Interviewer: The target is a bacterial STAS domain-containing protein, with this sequence: MSHIERKDGVVTMKPGVDIVASQCVGLKKEFLEIINSGEKKISIDLSETEMIDSSGIGLLISIRNSLANNGGGEIELIHLSDDLRQLFKVMRLDNHFTIR

The starting binder is a nanobody, numbered sequentially along its chain: QVQLVESGGGLVQAGGSLRLSCAASESTFGILSVGWFRQAPGPEREFVATILLSVGYTYYRNSVKGRFTISRDNAKNTVYLQMNNMKPEDTAVYYCAASRALSLTKVRQFAYWGQGTQVTVSS

Backbone model:
Amino acid sequence: MSHIERKDGVVTMKPGVDIVASQCVGLKKEFLEIINSGEKKISIDLSETEMIDSSGIGLLISIRNSLANNGGGEIELIHLSDDLRQLFKVMRLDNHFTIR
Amino acid sequence: QVQLVESGGGLVQAGGSLRLSCAASESTFGILSVGWFRQAPGPEREFVATILLSVGYTYYRNSVKGRFTISRDNAKNTVYLQMNNMKPEDTAVYYCAASRALSLTKVRQFAYWGQGTQVTVSS
């Protein structure tokens, strides 16, 4: 189940699920609501996300573009598993996000 | 639905070599990762090697690094595992697996599995 925390001007959103095709419609709605509410800094907590498929990659890029179009900053990704960190690096996805 | 068929298993003497093949029955469209896993007598399949098809990145279990090489032939929809300098502890059923997700080492990250091919390394 997703979880959203707002603190010090940053919205931290934890999907709580894998970011795969079956989850993307719901997750997209949640992120767009955050962006449309005027939030400028988003952190995505991937501590309960083990897999991200091609639809999930597209979603994350789409959300980053939507935030930028609404005057927001970079999207931060946190608590990636070791495998996901390596996969983002080798796929050059770290060029699109701040990975902590 | 992707169907995977392994071949090339068999009996080999320690120090010898085998090449396993994993052929897809259909196009690999949408498959991001192909991996090899193995199951010796015991409870769990263990990761051996993975290739990311879009970029050709390869990743290996430490105990096989330098001895095993994963590769692919895009024209044949086939992924290979070249196993050199084989040891008795490499004896296992080897499984090919595929994922539509960014998947590297975890069994549960792979949705499509072959039936397995036996590899036995005699001392």

Where do they meet?

Designer: At a target loop running from Glu50 to Asp53 and the helices beside it. Met51, Ile52, Ile57, Leu87, Val90 and Met91 offer nonpolar surface, bordered by Glu50, Asp53, Ser54, Asp82, Asp83 and Gln86. The binder approaches mainly with CDR2 and CDR3. All structures and binding outcomes here are computed, and none has been measured. Each candidate is compared with the reference, the best design so far, initially the starting nanobody.

Interviewer: Take K106G with R108P, in CDR3. The binder's Lys106 forms a salt bridge with target Asp83, and Arg108 forms one with target Glu50. What happens?

Designer: The candidate is a far poorer predicted binder, with no reliable placement on the target. Both positive charges disappear, while glycine loosens the backbone and proline constrains it. Any of these could contribute.

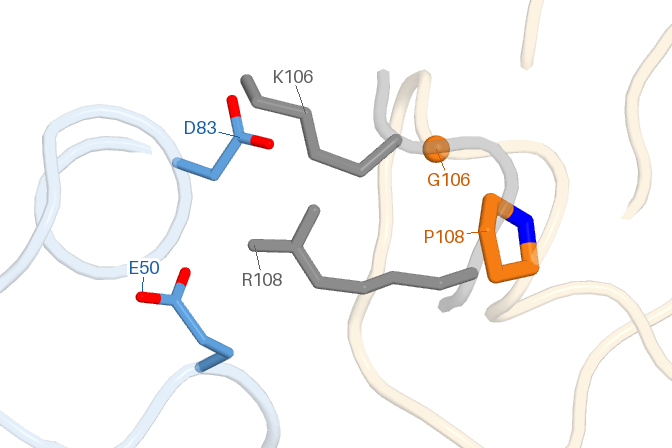
K106G and R108P near Asp83 and Glu50, with old side chains gray, new ones orange and target residues blue. Dashes in these pictures mark polar contacts in a single prediction; the text counts only contacts that most of the models share.

Interviewer: What about L104K? Binder Leu104 rests against the target's Asp83, Gln86 and Leu87.

Designer: That swap is expected to reduce affinity sharply, and the pose becomes uncertain. Lysine might seem a natural partner for Asp83, but I suspect this spot needs a nonpolar side chain that fits against Leu87.

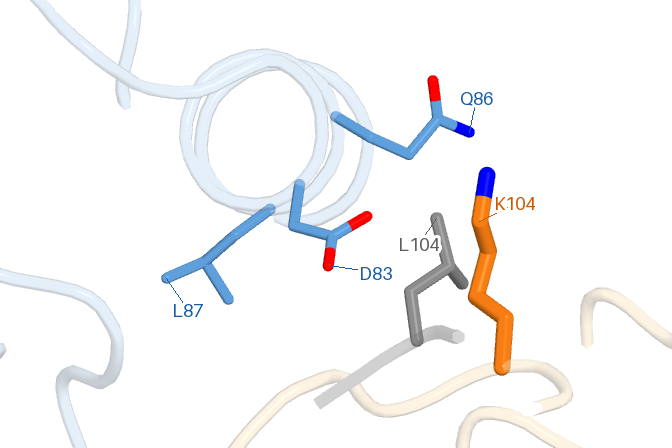
L104K beside target Asp83, Gln86 and Leu87.

Interviewer: And L104I, facing those same three residues?

Designer: It comes out far behind in the prediction, again without a trustworthy pose. Isoleucine is as greasy as leucine but branches closer to the backbone, so shape probably matters as well as chemistry.

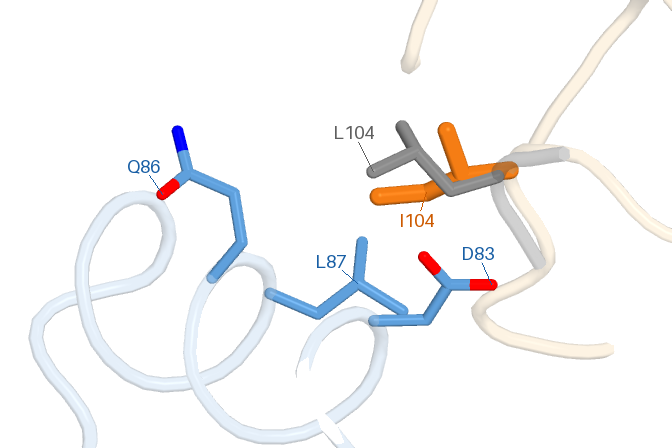
L104I with target Asp83, Gln86 and Leu87.

Interviewer: Suppose L104I comes with Y57W. In CDR2, the binder's Tyr57 hydrogen-bonds to target Gln86 and lies against it and Val90.

Designer: The pair is predicted to impair binding, though less severely than L104I alone. With no dependable structure, I can't say whether tryptophan makes a useful contact. The starting design remains the reference.

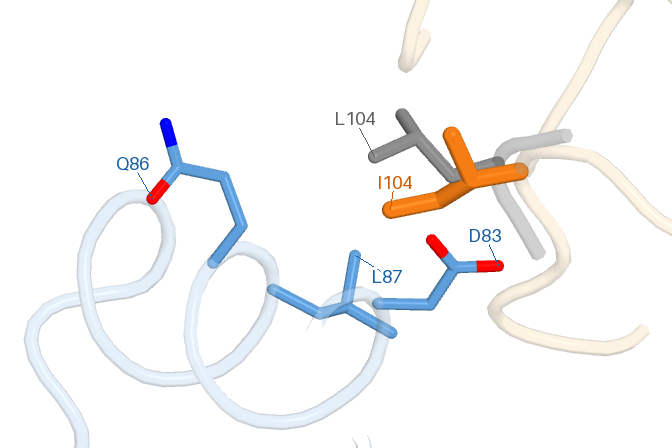
The L104I swap of this pair, near target Asp83, Gln86 and Leu87.

Interviewer: Consider Y57I with T105S. Tyr57 has the contacts just described, and binder Thr105 presses on target Asp83, hydrogen-bonding through both backbone and side chain.

Designer: This is a much better predicted binder and becomes the reference. The binder's new Ile57 sits against target Val90 and Met91, while Ser105 only grazes Asp83. Nearby, binder Leu52 shifts from target Leu87 to Met91, Tyr59 reaches Gln86, and Leu102 meets Asp53; Val55 leaves Met91, and Ala101 leaves Asp53. A compact nonpolar residue may suit the Val90 and Met91 patch better than a ring, but this candidate alone can't separate the two swaps.

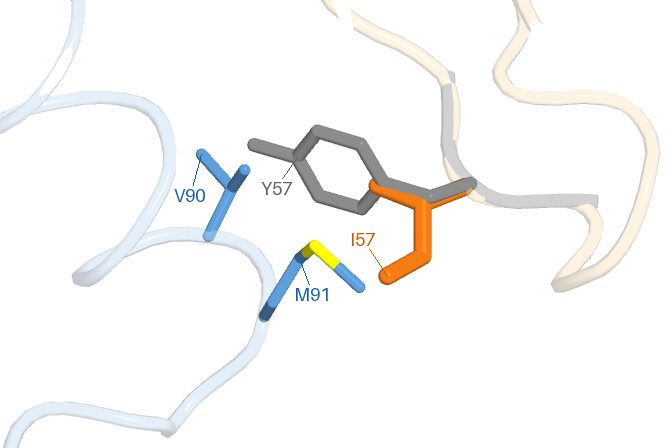
Y57I by target Val90 and Met91, with the old binder laid onto the new pose.

Interviewer: How does L102I fare? Binder Leu102 makes a backbone-to-backbone hydrogen bond with target Ile52 and touches the target's Asp53, Ile57, Leu87 and Met91.

Designer: Predicted binding suffers badly, and no convincing pose emerges. Branching next to the backbone could disturb that hydrogen bond or keep the side chain from settling among its nonpolar neighbours.

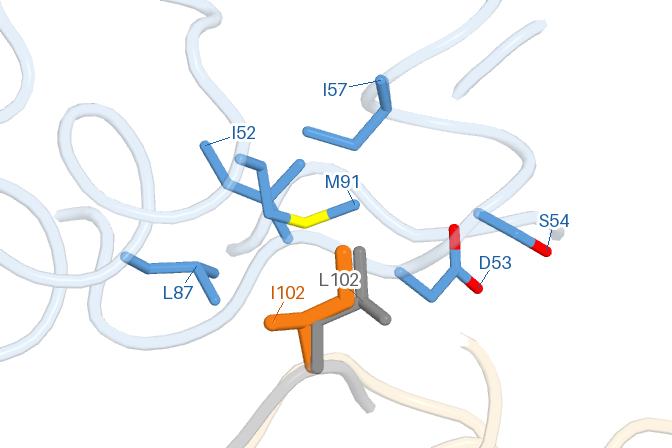
L102I among target Ile52, Asp53, Ser54, Ile57, Leu87 and Met91.

Interviewer: And Q109N? In the reference, binder Gln109 lies against target Glu50 and Met51.

Designer: It is expected to enhance affinity, so it is carried forward. Asn109 touches only Met51. The backbones of binder Leu104 and Ser105 gain hydrogen bonds to target Asp83, while Leu104 loses contact with Val90, and Arg108 stops resting on Glu50 but keeps its salt bridge. The shorter amide may let CDR3 settle more snugly against Asp83.

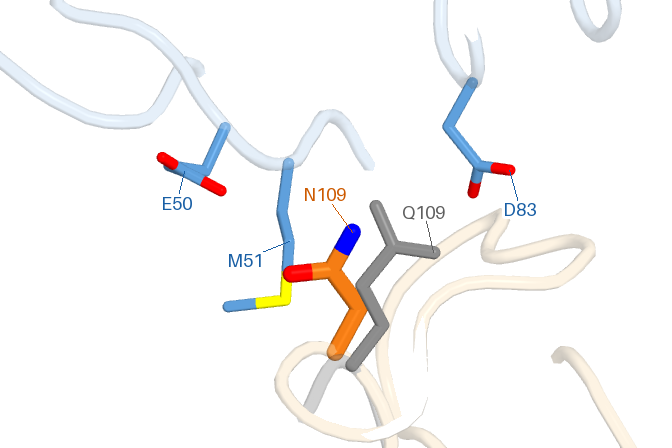
Q109N with target Glu50, Met51 and Asp83.

Interviewer: What of A101I with L102K? Binder Ala101 touches target Met51, and Leu102 holds the Ile52 backbone while contacting Asp53, Leu87 and Met91.

Designer: Together they are predicted to impair binding heavily, leaving the binder's position unresolved. Burying lysine's charge beside Leu87 and Met91 is probably costly. Isoleucine might also crowd Met51, though its effect isn't isolated.

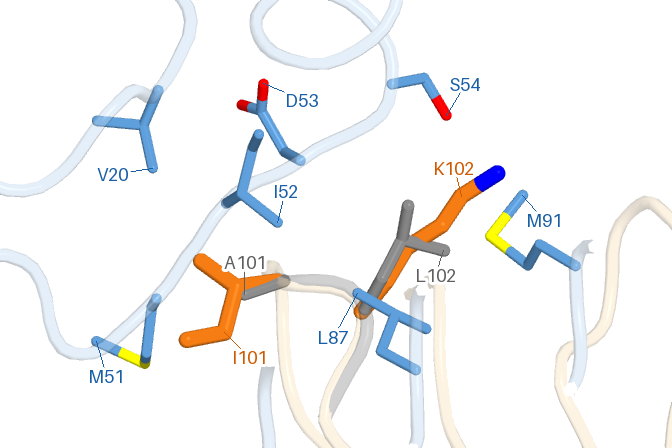
A101I and L102K near target Met51, Ile52, Asp53, Leu87 and Met91, with the variant laid onto the earlier design's pose.

Interviewer: Then I57E with L102N, where binder Ile57 covers target Val90 and Met91, and Leu102 has those same partners?

Designer: The prediction puts this candidate far behind, without a credible docking arrangement. Both swaps bring polar groups to largely nonpolar surface, likely shedding water with little compensation. Either could be responsible.

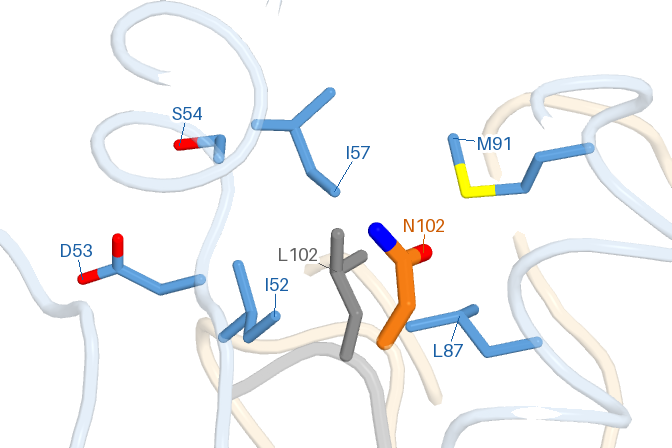
The L102N swap amid target Ile52, Asp53, Ser54, Ile57, Leu87 and Met91.

Interviewer: How about L52Q and L104Y? Binder Leu52 touches target Met91. Leu104 lies against Gln86 and Leu87, its backbone bonded to Asp83.

Designer: Expected affinity drops steeply, and the pose is too uncertain to read. Tyrosine may be too bulky for leucine's place, and glutamine makes a nonpolar contact polar. I can't apportion the loss.

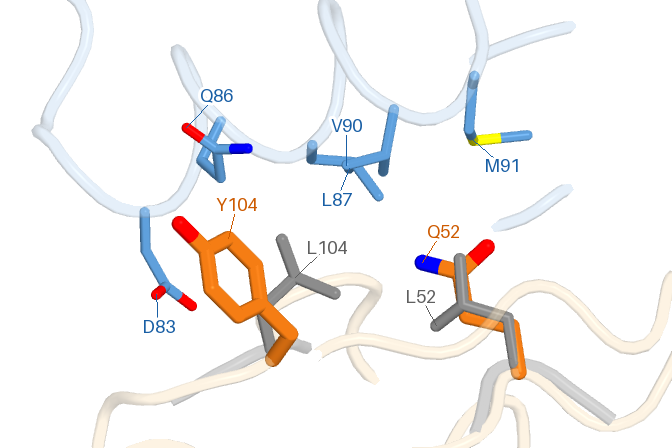
L52Q and L104Y near target Asp83, Gln86, Leu87, Val90 and Met91, with the variant laid onto the earlier design's pose.

Interviewer: Now I57E with R100Y. Binder Ile57 still covers target Val90 and Met91, and Arg100 just brushes Asp53.

Designer: This is a much poorer predicted binder, also lacking a settled pose. Both candidates containing Glu57 fall far behind, which suggests that charge is unwelcome on that patch, although each carries another swap.

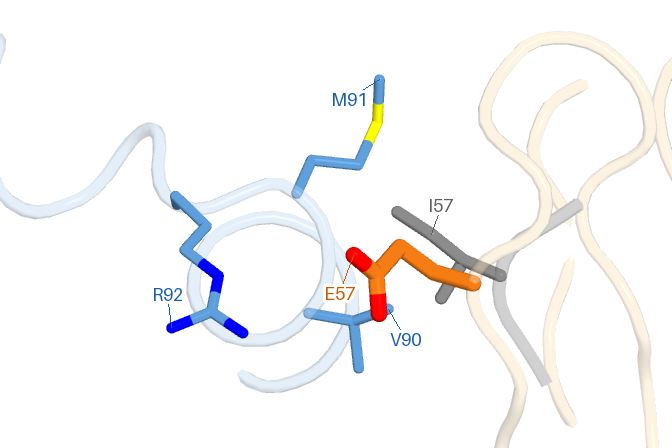
The I57E swap beside target Val90, Met91 and Arg92.

Interviewer: What if I57V, at that patch, joins S103N? Binder Ser103 makes only glancing contact with target Met51 and Asp83.

Designer: The combination is expected to reduce affinity. Val57 keeps Val90 but no longer reaches Met91. Asn103 leans on Met51, and binder Lys106 gains a salt bridge with target Glu50. Those additions evidently don't compensate; valine may be one carbon too short, though asparagine could share the cost.

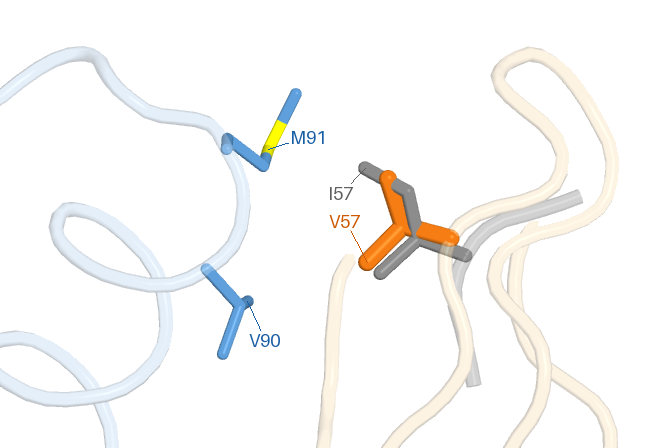
The I57V swap next to target Val90 and Met91.

Interviewer: And I57L with R108I? Besides Ile57's contacts with target Val90 and Met91, this involves binder Arg108's salt bridge with Glu50.

Designer: A large loss of binding is predicted, with no clear pose. Isoleucine cannot replace the salt bridge, and leucine may fit the patch differently. Both candidates that remove Arg108 do badly in the prediction, but neither changes it alone.

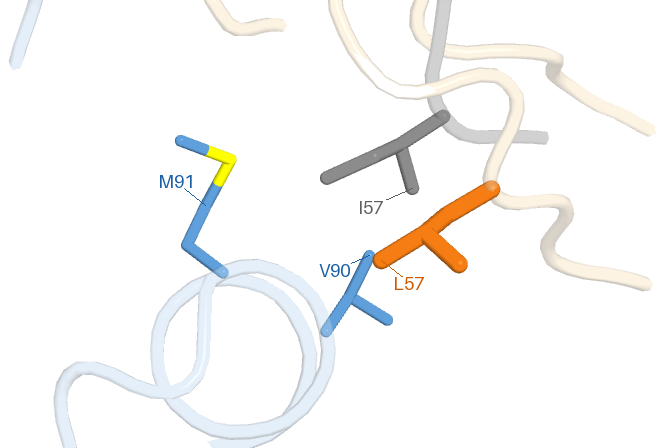
The I57L swap facing target Val90 and Met91.

Interviewer: How does L104I behave in the current reference, where Leu104 contacts target Gln86 and Leu87 and its backbone bonds to Asp83?

Designer: Once more it is predicted to impair binding severely, and the placement is unreliable. Seeing this in two backgrounds strengthens the inference that leucine's particular shape matters.

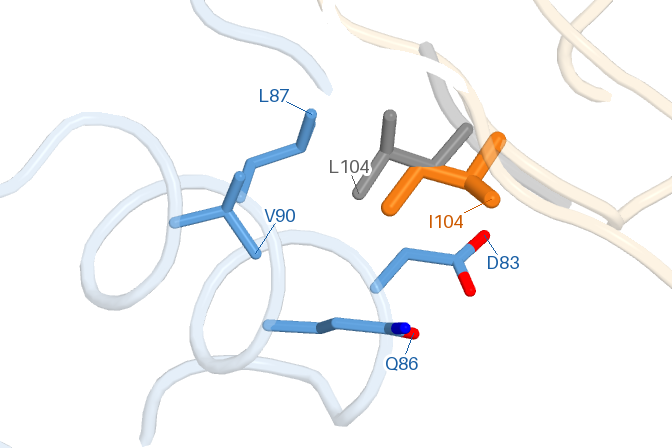
L104I near target Asp83, Gln86, Leu87 and Val90.

Interviewer: What about I57Y, putting the original tyrosine back where binder Ile57 meets target Val90 and Met91?

Designer: It comes out far behind in the prediction, with no well-defined pose. Ser105 and Asn109 stay in place, so this isolates position 57: isoleucine is strongly favored here. That suggests Y57I contributed to the earlier gain, perhaps by fitting the patch more closely.

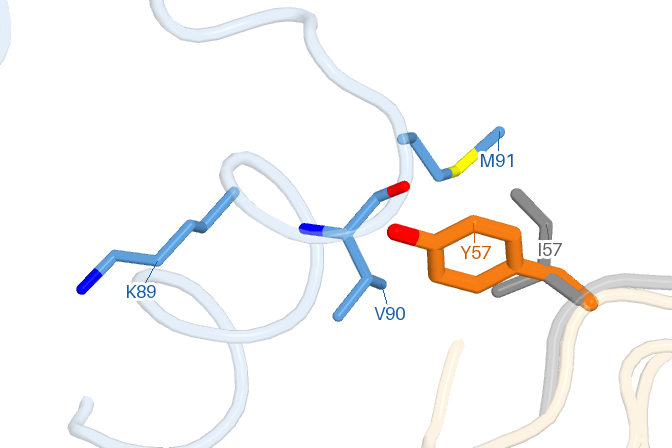
I57Y by target Lys89, Val90 and Met91, with the variant laid onto the earlier design's pose.

Interviewer: Take L32E with Y59V. In CDR1, binder Leu32 touches target Asp53; in CDR2, Tyr59 rests on target Gln86.

Designer: The pair is predicted to improve binding and becomes the reference. Glu32 contacts Asp53 and Ser54, hydrogen-bonding to both the backbone and side chain of Ser54. Val59 lies against Val90. Binder Ala101 regains Asp53, while Leu52 loses Met91. Glu32 does bring a negative charge close to Asp53, but the new hydrogen bonds and nonpolar contact may outweigh that repulsion. Neither swap can claim the credit alone.

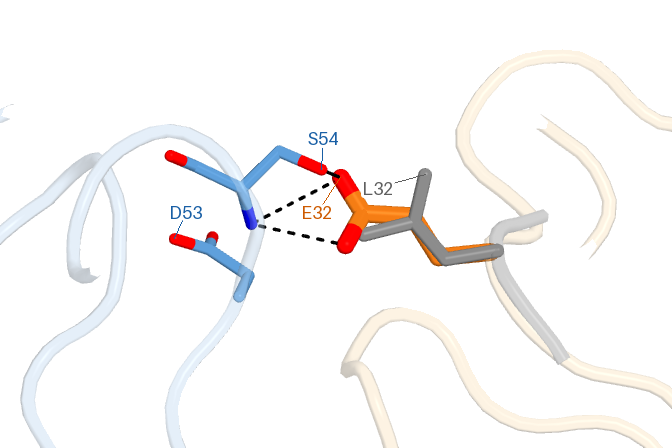
The L32E swap beside target Asp53 and Ser54.

Interviewer: And L102F with S103T? Binder Leu102 bonds to the target's Ile52 backbone and contacts Asp53, Leu87 and Met91, while Ser103 skims Met51 and Asp83.

Designer: That makes a poorer predicted binder, so the reference stands. Phe102 keeps leucine's contacts and adds the target's Ser54 and Ile57, and Thr103 hydrogen-bonds to Asp83. However, binder Glu32 moves off Asp53, easing the repulsion but also losing its bond to the Ser54 backbone. The larger ring may be displacing it, though threonine's part is unknown.

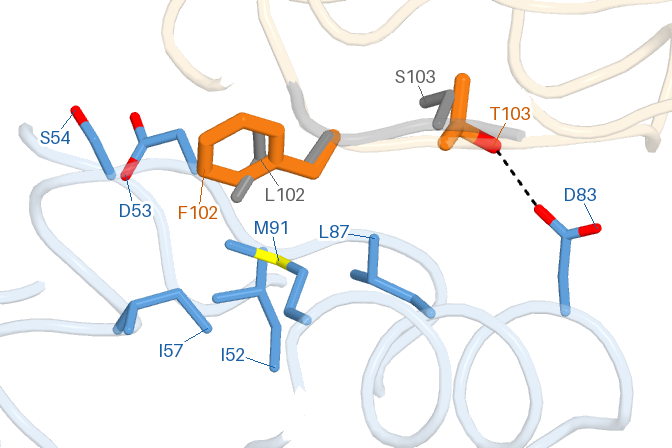
L102F and S103T with target Ile52, Asp53, Ser54, Ile57, Asp83, Leu87 and Met91.

Interviewer: Which design is best overall?

Designer: The one carrying L32E, Y57I, Y59V, T105S and Q109N. It is a far better predicted binder than the starting nanobody, and its interface is modelled with confidence. Its sequence is: QVQLVESGGGLVQAGGSLRLSCAASESTFGIESVGWFRQAPGPEREFVATILLSVGITVYRNSVKGRFTISRDNAKNTVYLQMNNMKPEDTAVYYCAASRALSLSKVRNFAYWGQGTQVTVSS

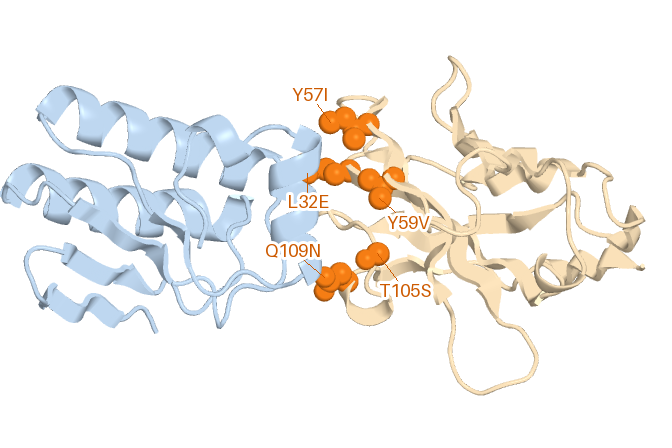
The final complex, with the target pale blue, the binder pale orange and side chains that differ from the start as orange spheres.

Interviewer: So what does this target want from a binder?

Designer: The predictions favor closely fitted nonpolar side chains, ringed by polar contacts. Binder Leu102 pairs its backbone with target Ile52 and reaches Leu87 and Met91, Leu104 lies against Gln86 and Leu87, and the binder's Ile57 covers Val90 and Met91.

Around them, the favored design hydrogen-bonds to target Asp83 through Ser105 and the Leu104 backbone, keeps Arg108 opposite Glu50, and sets the short Asn109 and small Ala101 against Met51. Glu32 at target Ser54 and Val59 at Val90 are favored as a pair.

The predictions argue against charged, polar or aromatic replacements at binder positions 57, 102 and 104, and against losing Arg108, although much of that evidence comes from paired swaps. Even isoleucine is disfavored at 102 and 104, so preserve the shape of those leucines as well as their nonpolar character.